# Reading an antibody interface on HPr

The target is an HPr family phosphocarrier protein from Paenibacillus. Its binding site is largely helical, with neighbouring loops and strands, and mixes nonpolar side chains with hydroxyl groups and positive charges. The binder is an antibody Fv.

Target sequence: MEKQFTIKNPQGIHARPAGAIMKKATEYANAQIMLEFNGRKVSAKSITGVLTLGMKAGDIITVSAEGDQAAEAIDAVGAVLETVLD

Starting binder: VH: EVQLVESGAEVKKPGASVKVSCKASGYTFTDSLMHWVRQAPGQRLEWMGWINPRNGETKYSQKFQDRVTITRDTSASTAYMELSSLRSEDTAIYYCARIGVYVTEKGTYDSKDALDYWGQGTLVTVSS VL: QSALTQPASVSGSPGQSITISCTGTSSDVDLVGYFSWFQQHPGKAPKLMLYDVKPASSGVSSRFSGSKSGNTASLTISGLQAEDEADYYCSSIAYDLPYVFGGGTKLTVL

Structure prediction before any mutation:
């Protein structure tokens, strides 16, 4: 199960938006949530993975999930990706 | 294979600054955060900060944020930690350490958020 | 104010199993649920033994195993050997990104 989202932060995903992504993802304890960009797929619960993914403003990111509440987890994490937080 | 090689031991006086280098090899330097961790004699490990080599972003420990600067030179695959206004309690071994990364069988890139390779440590002695 | 609490020391006899605990204890408790364990012999850099609950590499003995329940991670060493005598540190990443170490546990093999 997956959906695509567009990065809205003008400066891309730095420590603060990356932390917000991780915080939202960890609310879904029984879901495995992944972010995919440019052939790299990282756990949304891994702050280092999120930071090194290289997401910039306008990039299209695929969010996928498996487990409990997977559809809800995708939408919640995707909403954070599209939020401006600097 | 993966290696982190730090610069040699330093002896400094109180009030001086020290800059320790950490040269990385055996992996793509910009794919992994580089951390700095120190350990005073007989004491626990203390995290000092990290740098994202891809863009230079840093996060510092609250304890050190007023005195530490972490930088990198991507063309040299080298990270640097500079600690200013040295005091005798800054006598410690300073380590660099990277976050582990690997490619899965599906070709996906994974990060374990774990410090899997460490430099050999740099002894900094602060004495009058 | 440590975010991770470990016992100061543990001891065991050769051949026994021992367990070292690591518990998140502060209002910074939004730790990422991934704990790591490091072994450090005197004069040496720390060595990563476990990430999450898995061995860090094929070079780490299967005698080292991990578990996690809630905010507590545990390192178990089975078949205790003299060379296991060392300091052991747990670690995690806290929300808002500082890396966190526990205070360390000295393991003595008697």
């Amino acid at each position: 199960m997956e959906k695509q989202f567009t990065i809205k932060n003008p400066q891309g995903i730095h420590a603060r938006p990356a932390g917000a992504i991780m915080k939202k993802a960890t609310e879904y304890a029984n879901a495995q949530i992944m972010l995919e960009f440019n052939g790299r797929k990282v756990s949304a619960k891994s702050i280092t993975g999120v930071l090194t993914l290289g997401m910039k403003a306008g990039d299209i990111i695929t969010v996928s999930a498996e487990g409990d509440q997977a559809a809800e987890a995708i939408d919640a994490v995707g909403a954070v990706l599209e939020t401006v937080l600097d | 294979e993966v290696q982190l090689v730090e610069s040699g031991a330093e002896v400094k006086k109180p009030g001086a600054s020290v800059k320790v280098s950490c040269k990385a090899s055996g992996y793509t330097f910009t794919d992994s955060l580089m951390h700095w961790v120190r350990q005073a004699p007989g004491q626990r490990l203390e995290w000092m900060g990290w740098i994202n080599p891809r863009n230079g972003e840093t996060k510092y420990s609250q304890k050190f944020q007023d005195r530490v600067t972490i930088t990198r030179d991507t063309s040299a695959s080298t990270a640097y930690m500079e600690l200013s206004s040295l005091r005798s309690e800054d006598t410690a071994i300073y380590y660099c350490a990277r976050i582990g990364v690997y490619v899965t069988e599906k070709g996906t890139y994974d990060s374990k958020d774990a410090l899997d390779y460490w430099g050999q440590g740099t002894l900094v002695t602060v004495s009058s | 104010q440590s975010a991770l609490t470990q016992p100061a020391s543990v001891s065991g006899s050769p051949g026994q199993s021992i367990t070292i605990s690591c518990t998140g204890t502060s209002s910074d408790v939004d730790l990422v649920g991934y704990f790591s364990w490091f072994q450090q012999h005197p004069g040496k850099a720390p060595k990563l033994m476990l990430y999450d609950v898995k061995p860090a590499s094929s070079g780490v003995s299967s005698r080292f195993s991990g578990s996690k329940s809630g905010n507590t991670a545990s390192l178990t060493i089975s078949g205790l050997q003299a060379e296991d005598e060392a300091d052991y540190y747990c670690s995690s990443i806290a929300y808002d990104l500082p890396y966190v170490f526990g205070g360390g546990t000295k393991l003595t093999v008697l």

All structures and outcomes here are model predictions, not experimental results. Numbering runs sequentially along each chain rather than following an antibody scheme. Each mutant is built on the running best, initially the starting binder, and compared with it.

## The light-chain loops

The first mutant has leucine in place of light-chain Val32, which rests on target Met22, and asparagine in place of light-chain Tyr95, which lies against target Gly19 and Lys23. The predicted binding verdict is steady. Leucine keeps the Met22 contact while asparagine only grazes Lys23, so the aromatic ring seems dispensable in this combination.

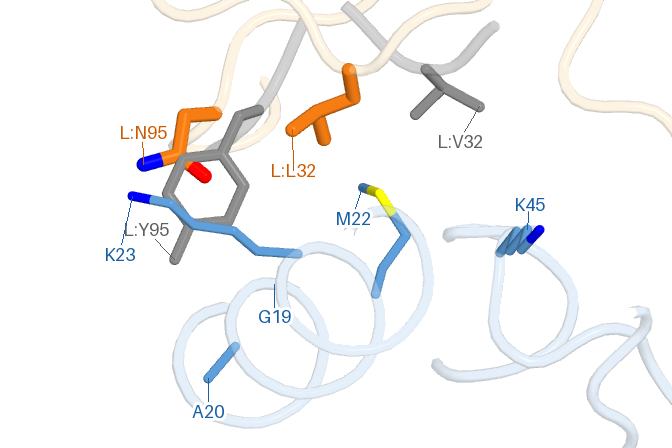
Light-chain Val32 to leucine and Tyr95 to asparagine near target Gly19, Met22 and Lys23, with old side chains gray, new ones orange and target residues blue. Each close-up shows one of several predicted models, with close polar atoms joined by dashes; the description keeps to bonds found in a majority of the models.

Next comes leucine in place of light-chain Ile93, which brushes target Ile47 and Thr48. The mutant is classed as affinity-neutral in prediction. Leucine still brushes Ile47, though heavy-chain Leu33 loses its contact with target Thr48. Exchanging isomers at so marginal a contact probably matters little.

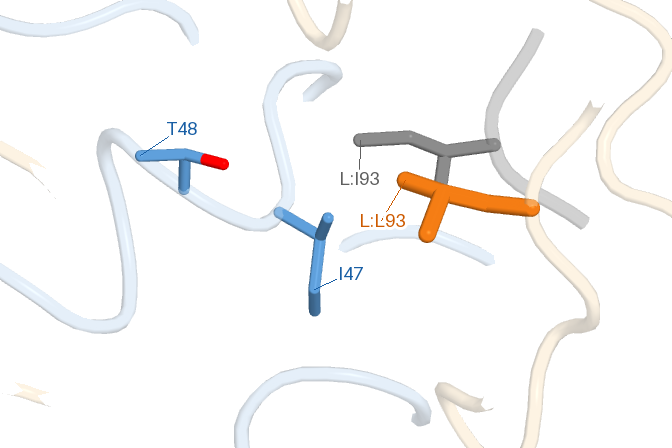
Light-chain Ile93 to leucine, with target Ile47 and Thr48.

## Around target Ala15, Arg40 and Thr48

Three heavy-chain mutations come together: proline in place of Asn55, lysine in place of Glu57 and threonine in place of Asp113. Asn55 has no stable contact, Glu57 lies against target His14 and Ala15 and hydrogen-bonds to the Ala15 backbone, and Asp113 hydrogen-bonds to target Ser46 and Thr48. Computed binding is far weaker. The complex cannot be placed reliably. Losing two hydrogen-bonding carboxylates is a plausible cause, though proline may also distort its loop.

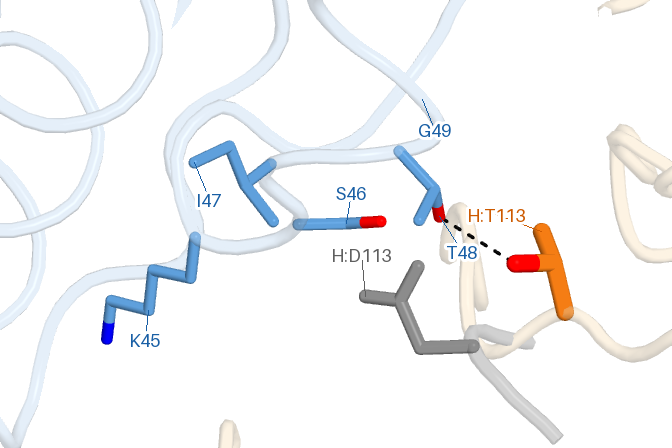
Heavy-chain Asp113 to threonine, with target Ser46, Ile47 and Thr48.

The next mutant puts histidine in place of heavy-chain Asn55, isoleucine in place of heavy-chain Tyr109 and arginine in place of light-chain Leu97. Tyr109 leans on target Arg40, and Leu97 on target Ala15, Ile47 and Leu51. Against the running best, predicted affinity is lower. No dependable structure emerges. Arginine may suit that nonpolar patch poorly, but the three effects cannot be separated.

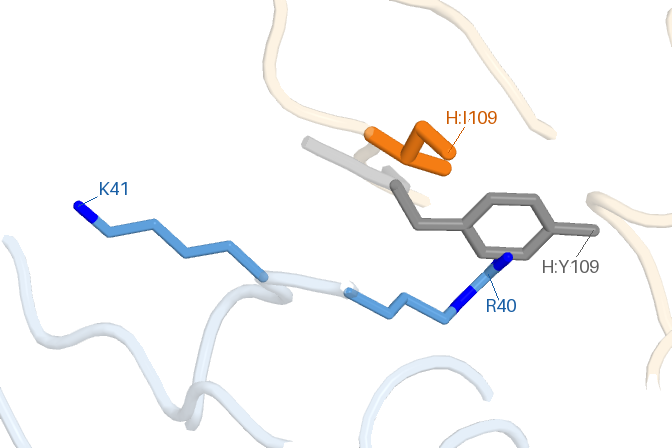
Heavy-chain Tyr109 to isoleucine, with target Arg40 and Lys41.

Now tryptophan stands in place of heavy-chain Asp113, the partner of target Ser46 and Thr48, and glutamate in place of light-chain Leu97 on the nonpolar patch. With these changes, modelled affinity falls sharply. The binding geometry is uncertain. Either a bulky ring among the hydroxyls or a charge on the patch could be responsible.

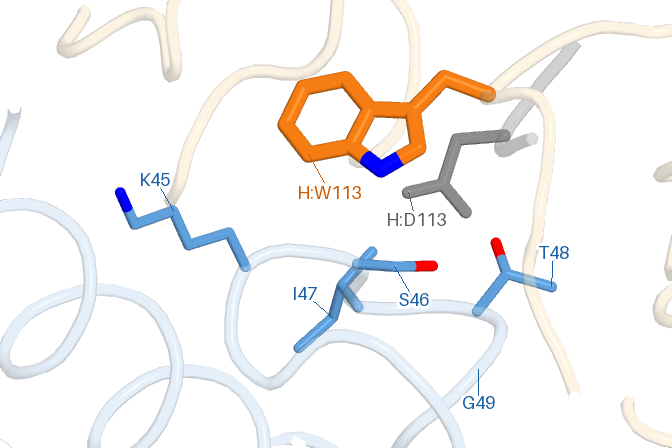
Heavy-chain Asp113 to tryptophan, laid onto the earlier design's pose, with target Ser46, Ile47 and Thr48.

Consider glycine in place of heavy-chain Leu33, which touches target Thr48, with serine in place of light-chain Leu97 on the patch. In terms of binding, this mutant is predicted to be far inferior to the running best. Its position on the target is unresolved. Both mutations remove nonpolar surface, and glycine may also loosen its loop.

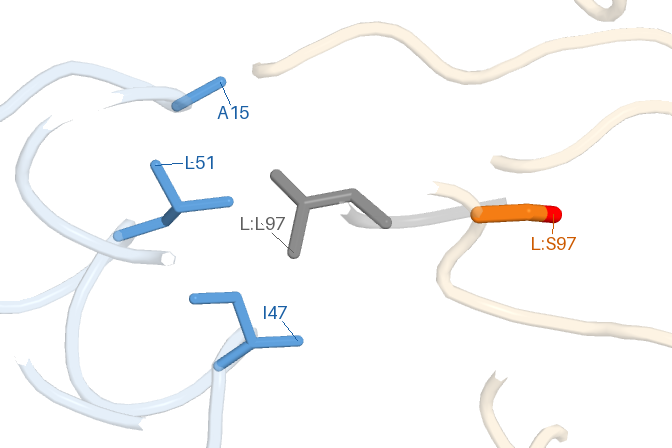
Light-chain Leu97 to serine, laid onto the earlier design's pose, with target Ala15, Ile47 and Leu51.

## The CDR3 loops and their neighbours

Leucine goes in place of light-chain Tyr99, which has no lasting target contact. The computed verdict on binding is steady. Leucine also stays clear of the target, which probably explains the tolerance. Among shifts elsewhere, light-chain Asp30 gains a salt bridge to target Lys23 and heavy-chain Leu33 leaves target Thr48.

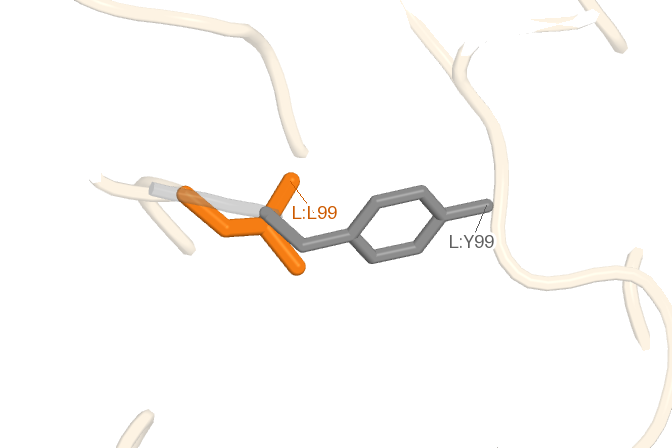
Light-chain Tyr99 to leucine, with no target residue close enough to draw.

Valine in place of heavy-chain Ile99, which meets target Thr48, is paired with isoleucine in place of light-chain Leu97 on the patch. The prediction classes this mutant as affinity-neutral. Valine still reaches Thr48, but isoleucine makes no consistent contact. The leucine's packing therefore seems not to be essential.

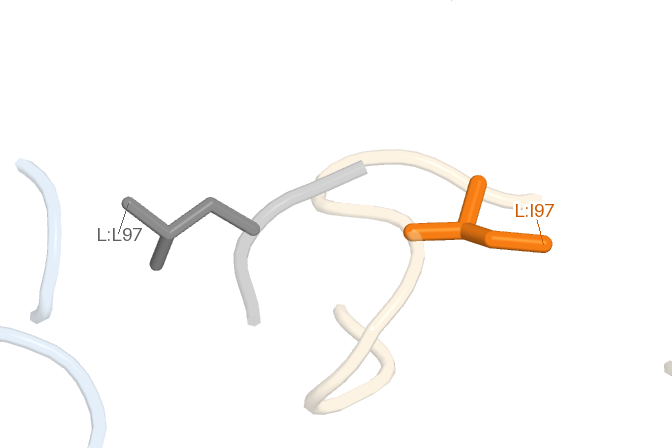
Light-chain Leu97 to isoleucine, with the old binder laid onto the new pose and no target residue close enough to draw.

A single mutation follows: glutamine in place of light-chain Leu97, the neighbour of target Ala15, Ile47 and Leu51. Weaker binding is computed. No trustworthy pose is available, but a long polar side chain here would plausibly give up water without finding hydrogen-bond partners.

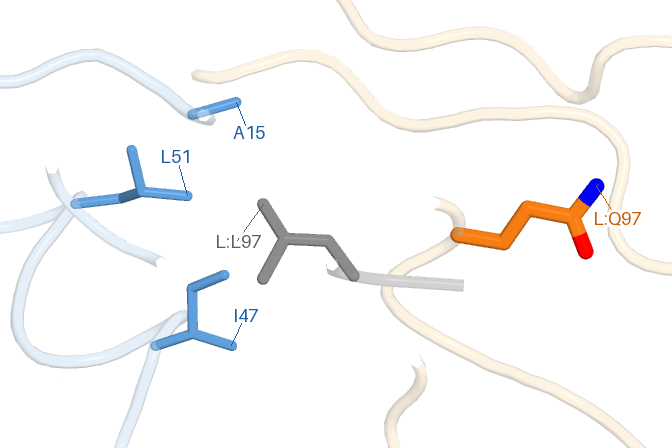
Light-chain Leu97 to glutamine, with target Ala15, Ile47 and Leu51.

Asparagine takes the place of heavy-chain Ser111, which skims target Ser46, Thr48 and Gly49, and leucine that of light-chain Tyr34, which has no regular contact. Predicted affinity stays at the baseline of the running best. Asparagine skims only Ser46, leucine makes no stable contact, and light-chain Asp30 pairs with target Lys23. Neither original side chain apparently contributes much at this stage.

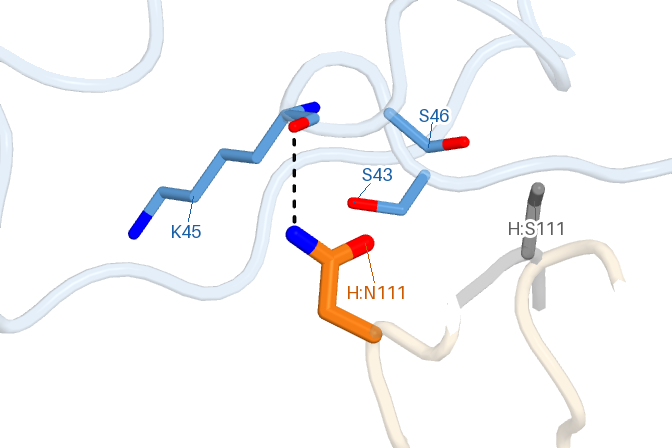
Heavy-chain Ser111 to asparagine, with the old binder laid onto the new pose, near target Ser43, Lys45 and Ser46.

## Along the helix that carries target Ala15

This mutant has histidine in place of heavy-chain Asn55, leucine in place of heavy-chain Glu57 and phenylalanine in place of light-chain Tyr95. Asn55 lies off the target, Glu57 bonds to the target Ala15 backbone, and Tyr95 covers target Gly19 and Lys23. Expected affinity falls steeply. The model settles on no clear arrangement. Glu57 is a suspect, since leucine cannot make its hydrogen bond, but every mutant lacking it also changes Asn55.

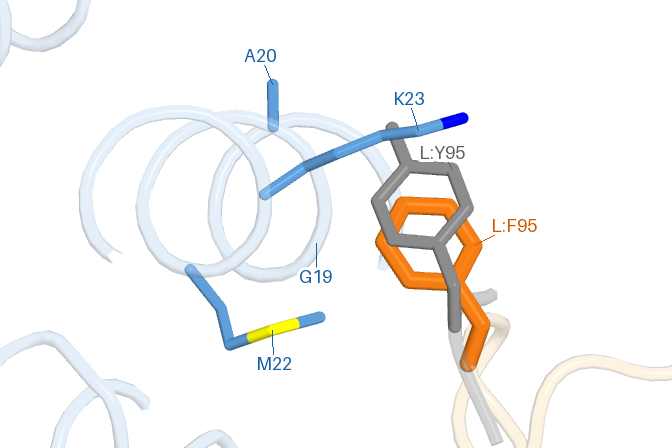
Light-chain Tyr95 to phenylalanine, with target Gly19, Met22 and Lys23.

Serine appears again in place of light-chain Leu97 on the patch, now with valine in place of heavy-chain Ile99, beside target Thr48, and arginine in place of the noncontacting light-chain Tyr34. Predicted binding is on par with the running best. Serine lets go of the patch, valine keeps Thr48, and arginine hydrogen-bonds to the target Lys45 backbone. Glycine at heavy-chain 33 may thus explain the earlier serine mutant's decline, unless the new partners compensate here.

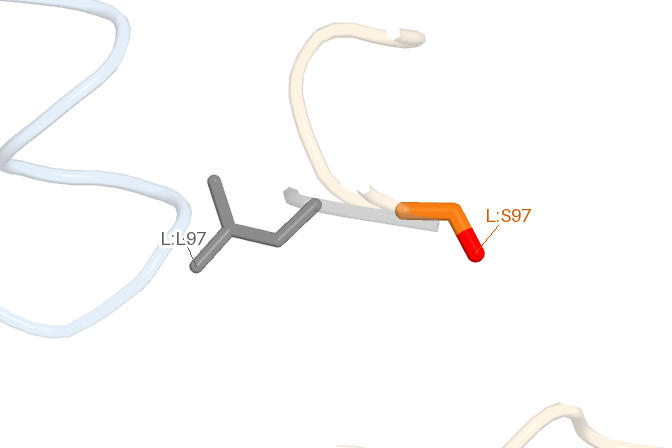
Light-chain Leu97 to serine, with the old binder laid onto the new pose and no target residue close enough to draw.

Next is alanine in place of light-chain Leu97 on the patch, with threonine in place of light-chain Pro98, which has no settled contact. The predicted binding verdict is greatly improved, and this mutant becomes the running best. Alanine touches only target Ile47, and threonine stays off the target. Heavy-chain Ser111 gains a hydrogen bond to target Thr48, heavy-chain Asp113 packs against that residue, and heavy-chain Asp31 gains a backbone hydrogen bond with target Arg40. A smaller side chain and a proline-free loop may let the heavy chain sit better, although neither mutation is tested alone.

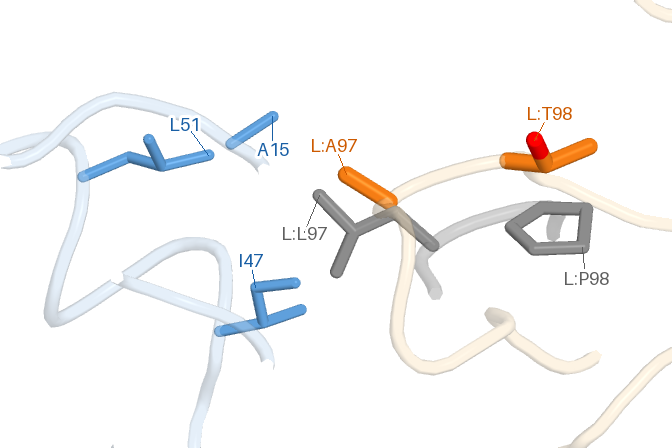
Light-chain Leu97 to alanine and Pro98 to threonine, with target Ala15, Ile47 and Leu51.

## The CDR1 loops and the flanks of the site

Valine goes in place of heavy-chain Leu33, phenylalanine in place of heavy-chain Tyr109 and tyrosine in place of light-chain Val32. In the running best, Leu33 touches target Thr48 and Thr52, Tyr109 meets target Arg40 and shares a backbone hydrogen bond with target Lys41, and Val32 touches target Met22. The computed classification is affinity-neutral. Valine keeps Thr48 and phenylalanine keeps Arg40, but the other contacts lapse. New packing on target Ser46 by heavy-chain Asp113 and light-chain Tyr34 may offset the losses.

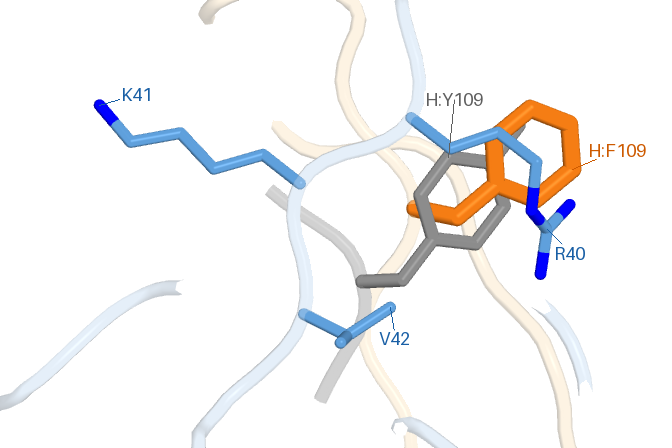
Heavy-chain Tyr109 to phenylalanine, with target Arg40, Lys41 and Val42.

Valine is then tried in place of light-chain Phe35, which makes no persistent target contact. Computed binding is essentially unaltered. Valine makes none either, and changes elsewhere seem to balance: heavy-chain Glu57 gains a hydrogen bond to target His14, for example, while light-chain Asp30 loses its salt bridge to target Lys23.

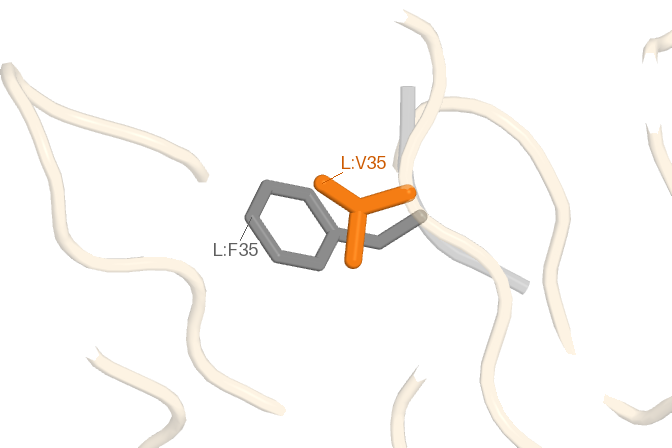
Light-chain Phe35 to valine, with no target residue close enough to draw.

Serine in place of heavy-chain Asn52, which hydrogen-bonds to the target Leu51 backbone, accompanies phenylalanine in place of light-chain Tyr34, which grazes target Met22 and Lys45. Relative to the running best, the pair lowers predicted affinity. Serine hardly reaches Leu51, phenylalanine has no steady contact, and heavy-chain Trp50 leaves target Ala15. Serine is probably too short for the hydrogen bond, though the missing tyrosine hydroxyl may also count.

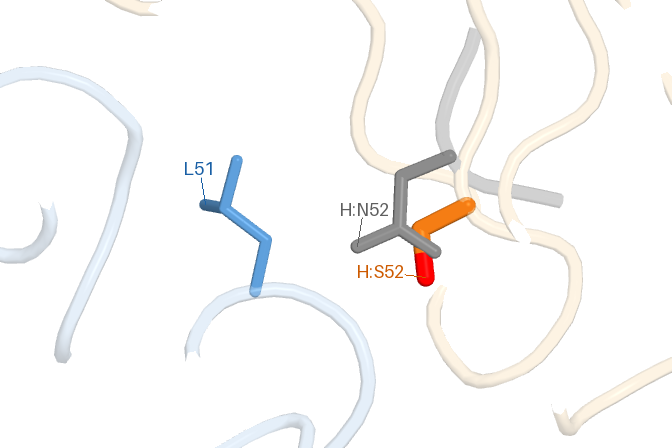
Heavy-chain Asn52 to serine, with target Leu51.

Threonine is introduced in place of light-chain Val32, which sits on target Met22. Through this mutation modelled affinity rises, giving a new running best. Threonine keeps the contact and light-chain Tyr34 joins it on Met22, while light-chain Ala97 leaves target Ile47. Threonine offers valine's shape plus a hydroxyl, which may suit an exposed edge, but the contacts do not fully explain the gain.

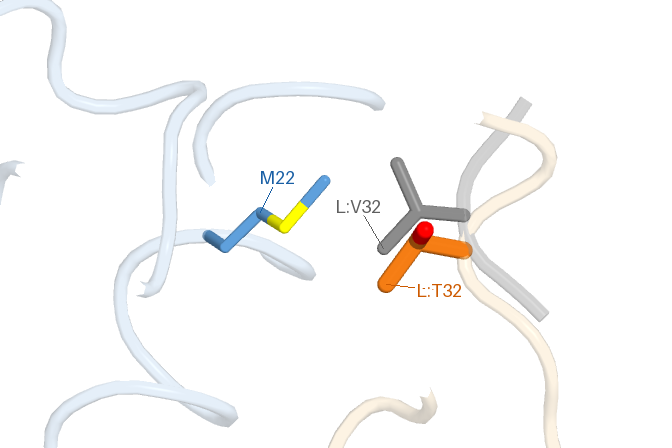
Light-chain Val32 to threonine, with target Met22.

Isoleucine in place of heavy-chain Thr108 comes with glutamate in place of heavy-chain Asp110 and threonine in place of light-chain Ala94. Thr108 rests on target Lys41, Asp110 has no stable contact, and Ala94 brushes target Ile47. Predicted binding is superior to the running best, and all three mutations are kept. Isoleucine spans target Met34 and Lys41, the other two positions remain peripheral, and light-chain Ala97 regains Ile47. Extra nonpolar packing is a reasonable explanation, though isoleucine's effect is not isolated.

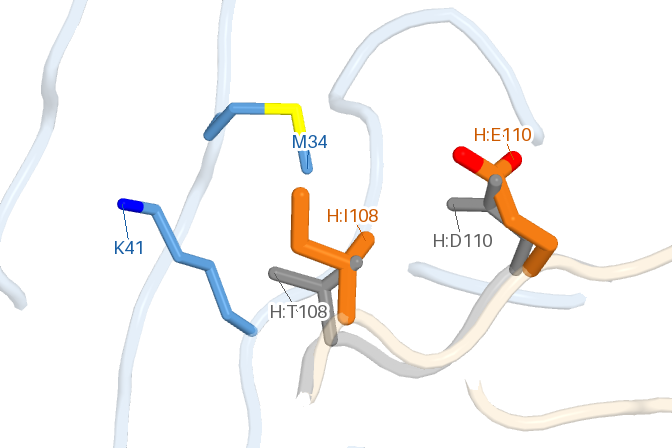
Heavy-chain Thr108 to isoleucine and Asp110 to glutamate, with target Met34 and Lys41.

## The whole interface

This last mutant is the best overall, with a confidently modelled interface and far better predicted binding than the start. It carries heavy-chain Ile108 and Glu110, and light-chain Thr32, Thr94, Ala97 and Thr98.

Final binder: VH: EVQLVESGAEVKKPGASVKVSCKASGYTFTDSLMHWVRQAPGQRLEWMGWINPRNGETKYSQKFQDRVTITRDTSASTAYMELSSLRSEDTAIYYCARIGVYVTEKGIYESKDALDYWGQGTLVTVSS VL: QSALTQPASVSGSPGQSITISCTGTSSDVDLTGYFSWFQQHPGKAPKLMLYDVKPASSGVSSRFSGSKSGNTASLTISGLQAEDEADYYCSSITYDATYVFGGGTKLTVL

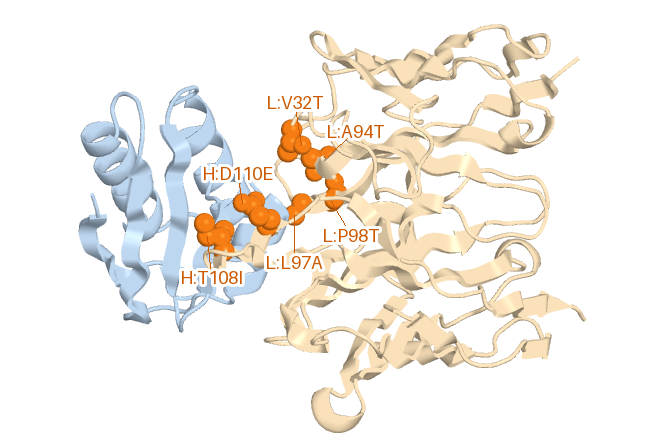
The final complex, with the target pale blue, the binder pale orange and side chains that differ from the start as orange spheres.

The predictions favor a polar centre, with heavy-chain Asp113 and Ser111 bonding to target Thr48, Asp113 also bonding to target Ser46, and nonpolar heavy-chain residues 33 and 99 alongside. Heavy-chain Asn52 and Glu57 supply hydrogen bonds to the target backbone at Leu51 and Ala15. Acidic side chains at heavy-chain 31 and light-chain 30 meet target Arg40 and Lys23.

Around that centre, they favor an aromatic ring at heavy-chain 109 against target Arg40, isoleucine at heavy-chain 108 over target Met34 and Lys41, and threonine at light-chain 32 on target Met22. By target Ala15 and Ile47, they favor a small alanine at light-chain 97, together with threonine at 98.

They argue against long polar or charged side chains at light-chain 97, glycine at heavy-chain 33, and replacing heavy-chain Asn52, Glu57 or Asp113. Of these cautions, only the one against glutamine at light-chain 97 rests on a single mutation; the rest are inferred from combinations.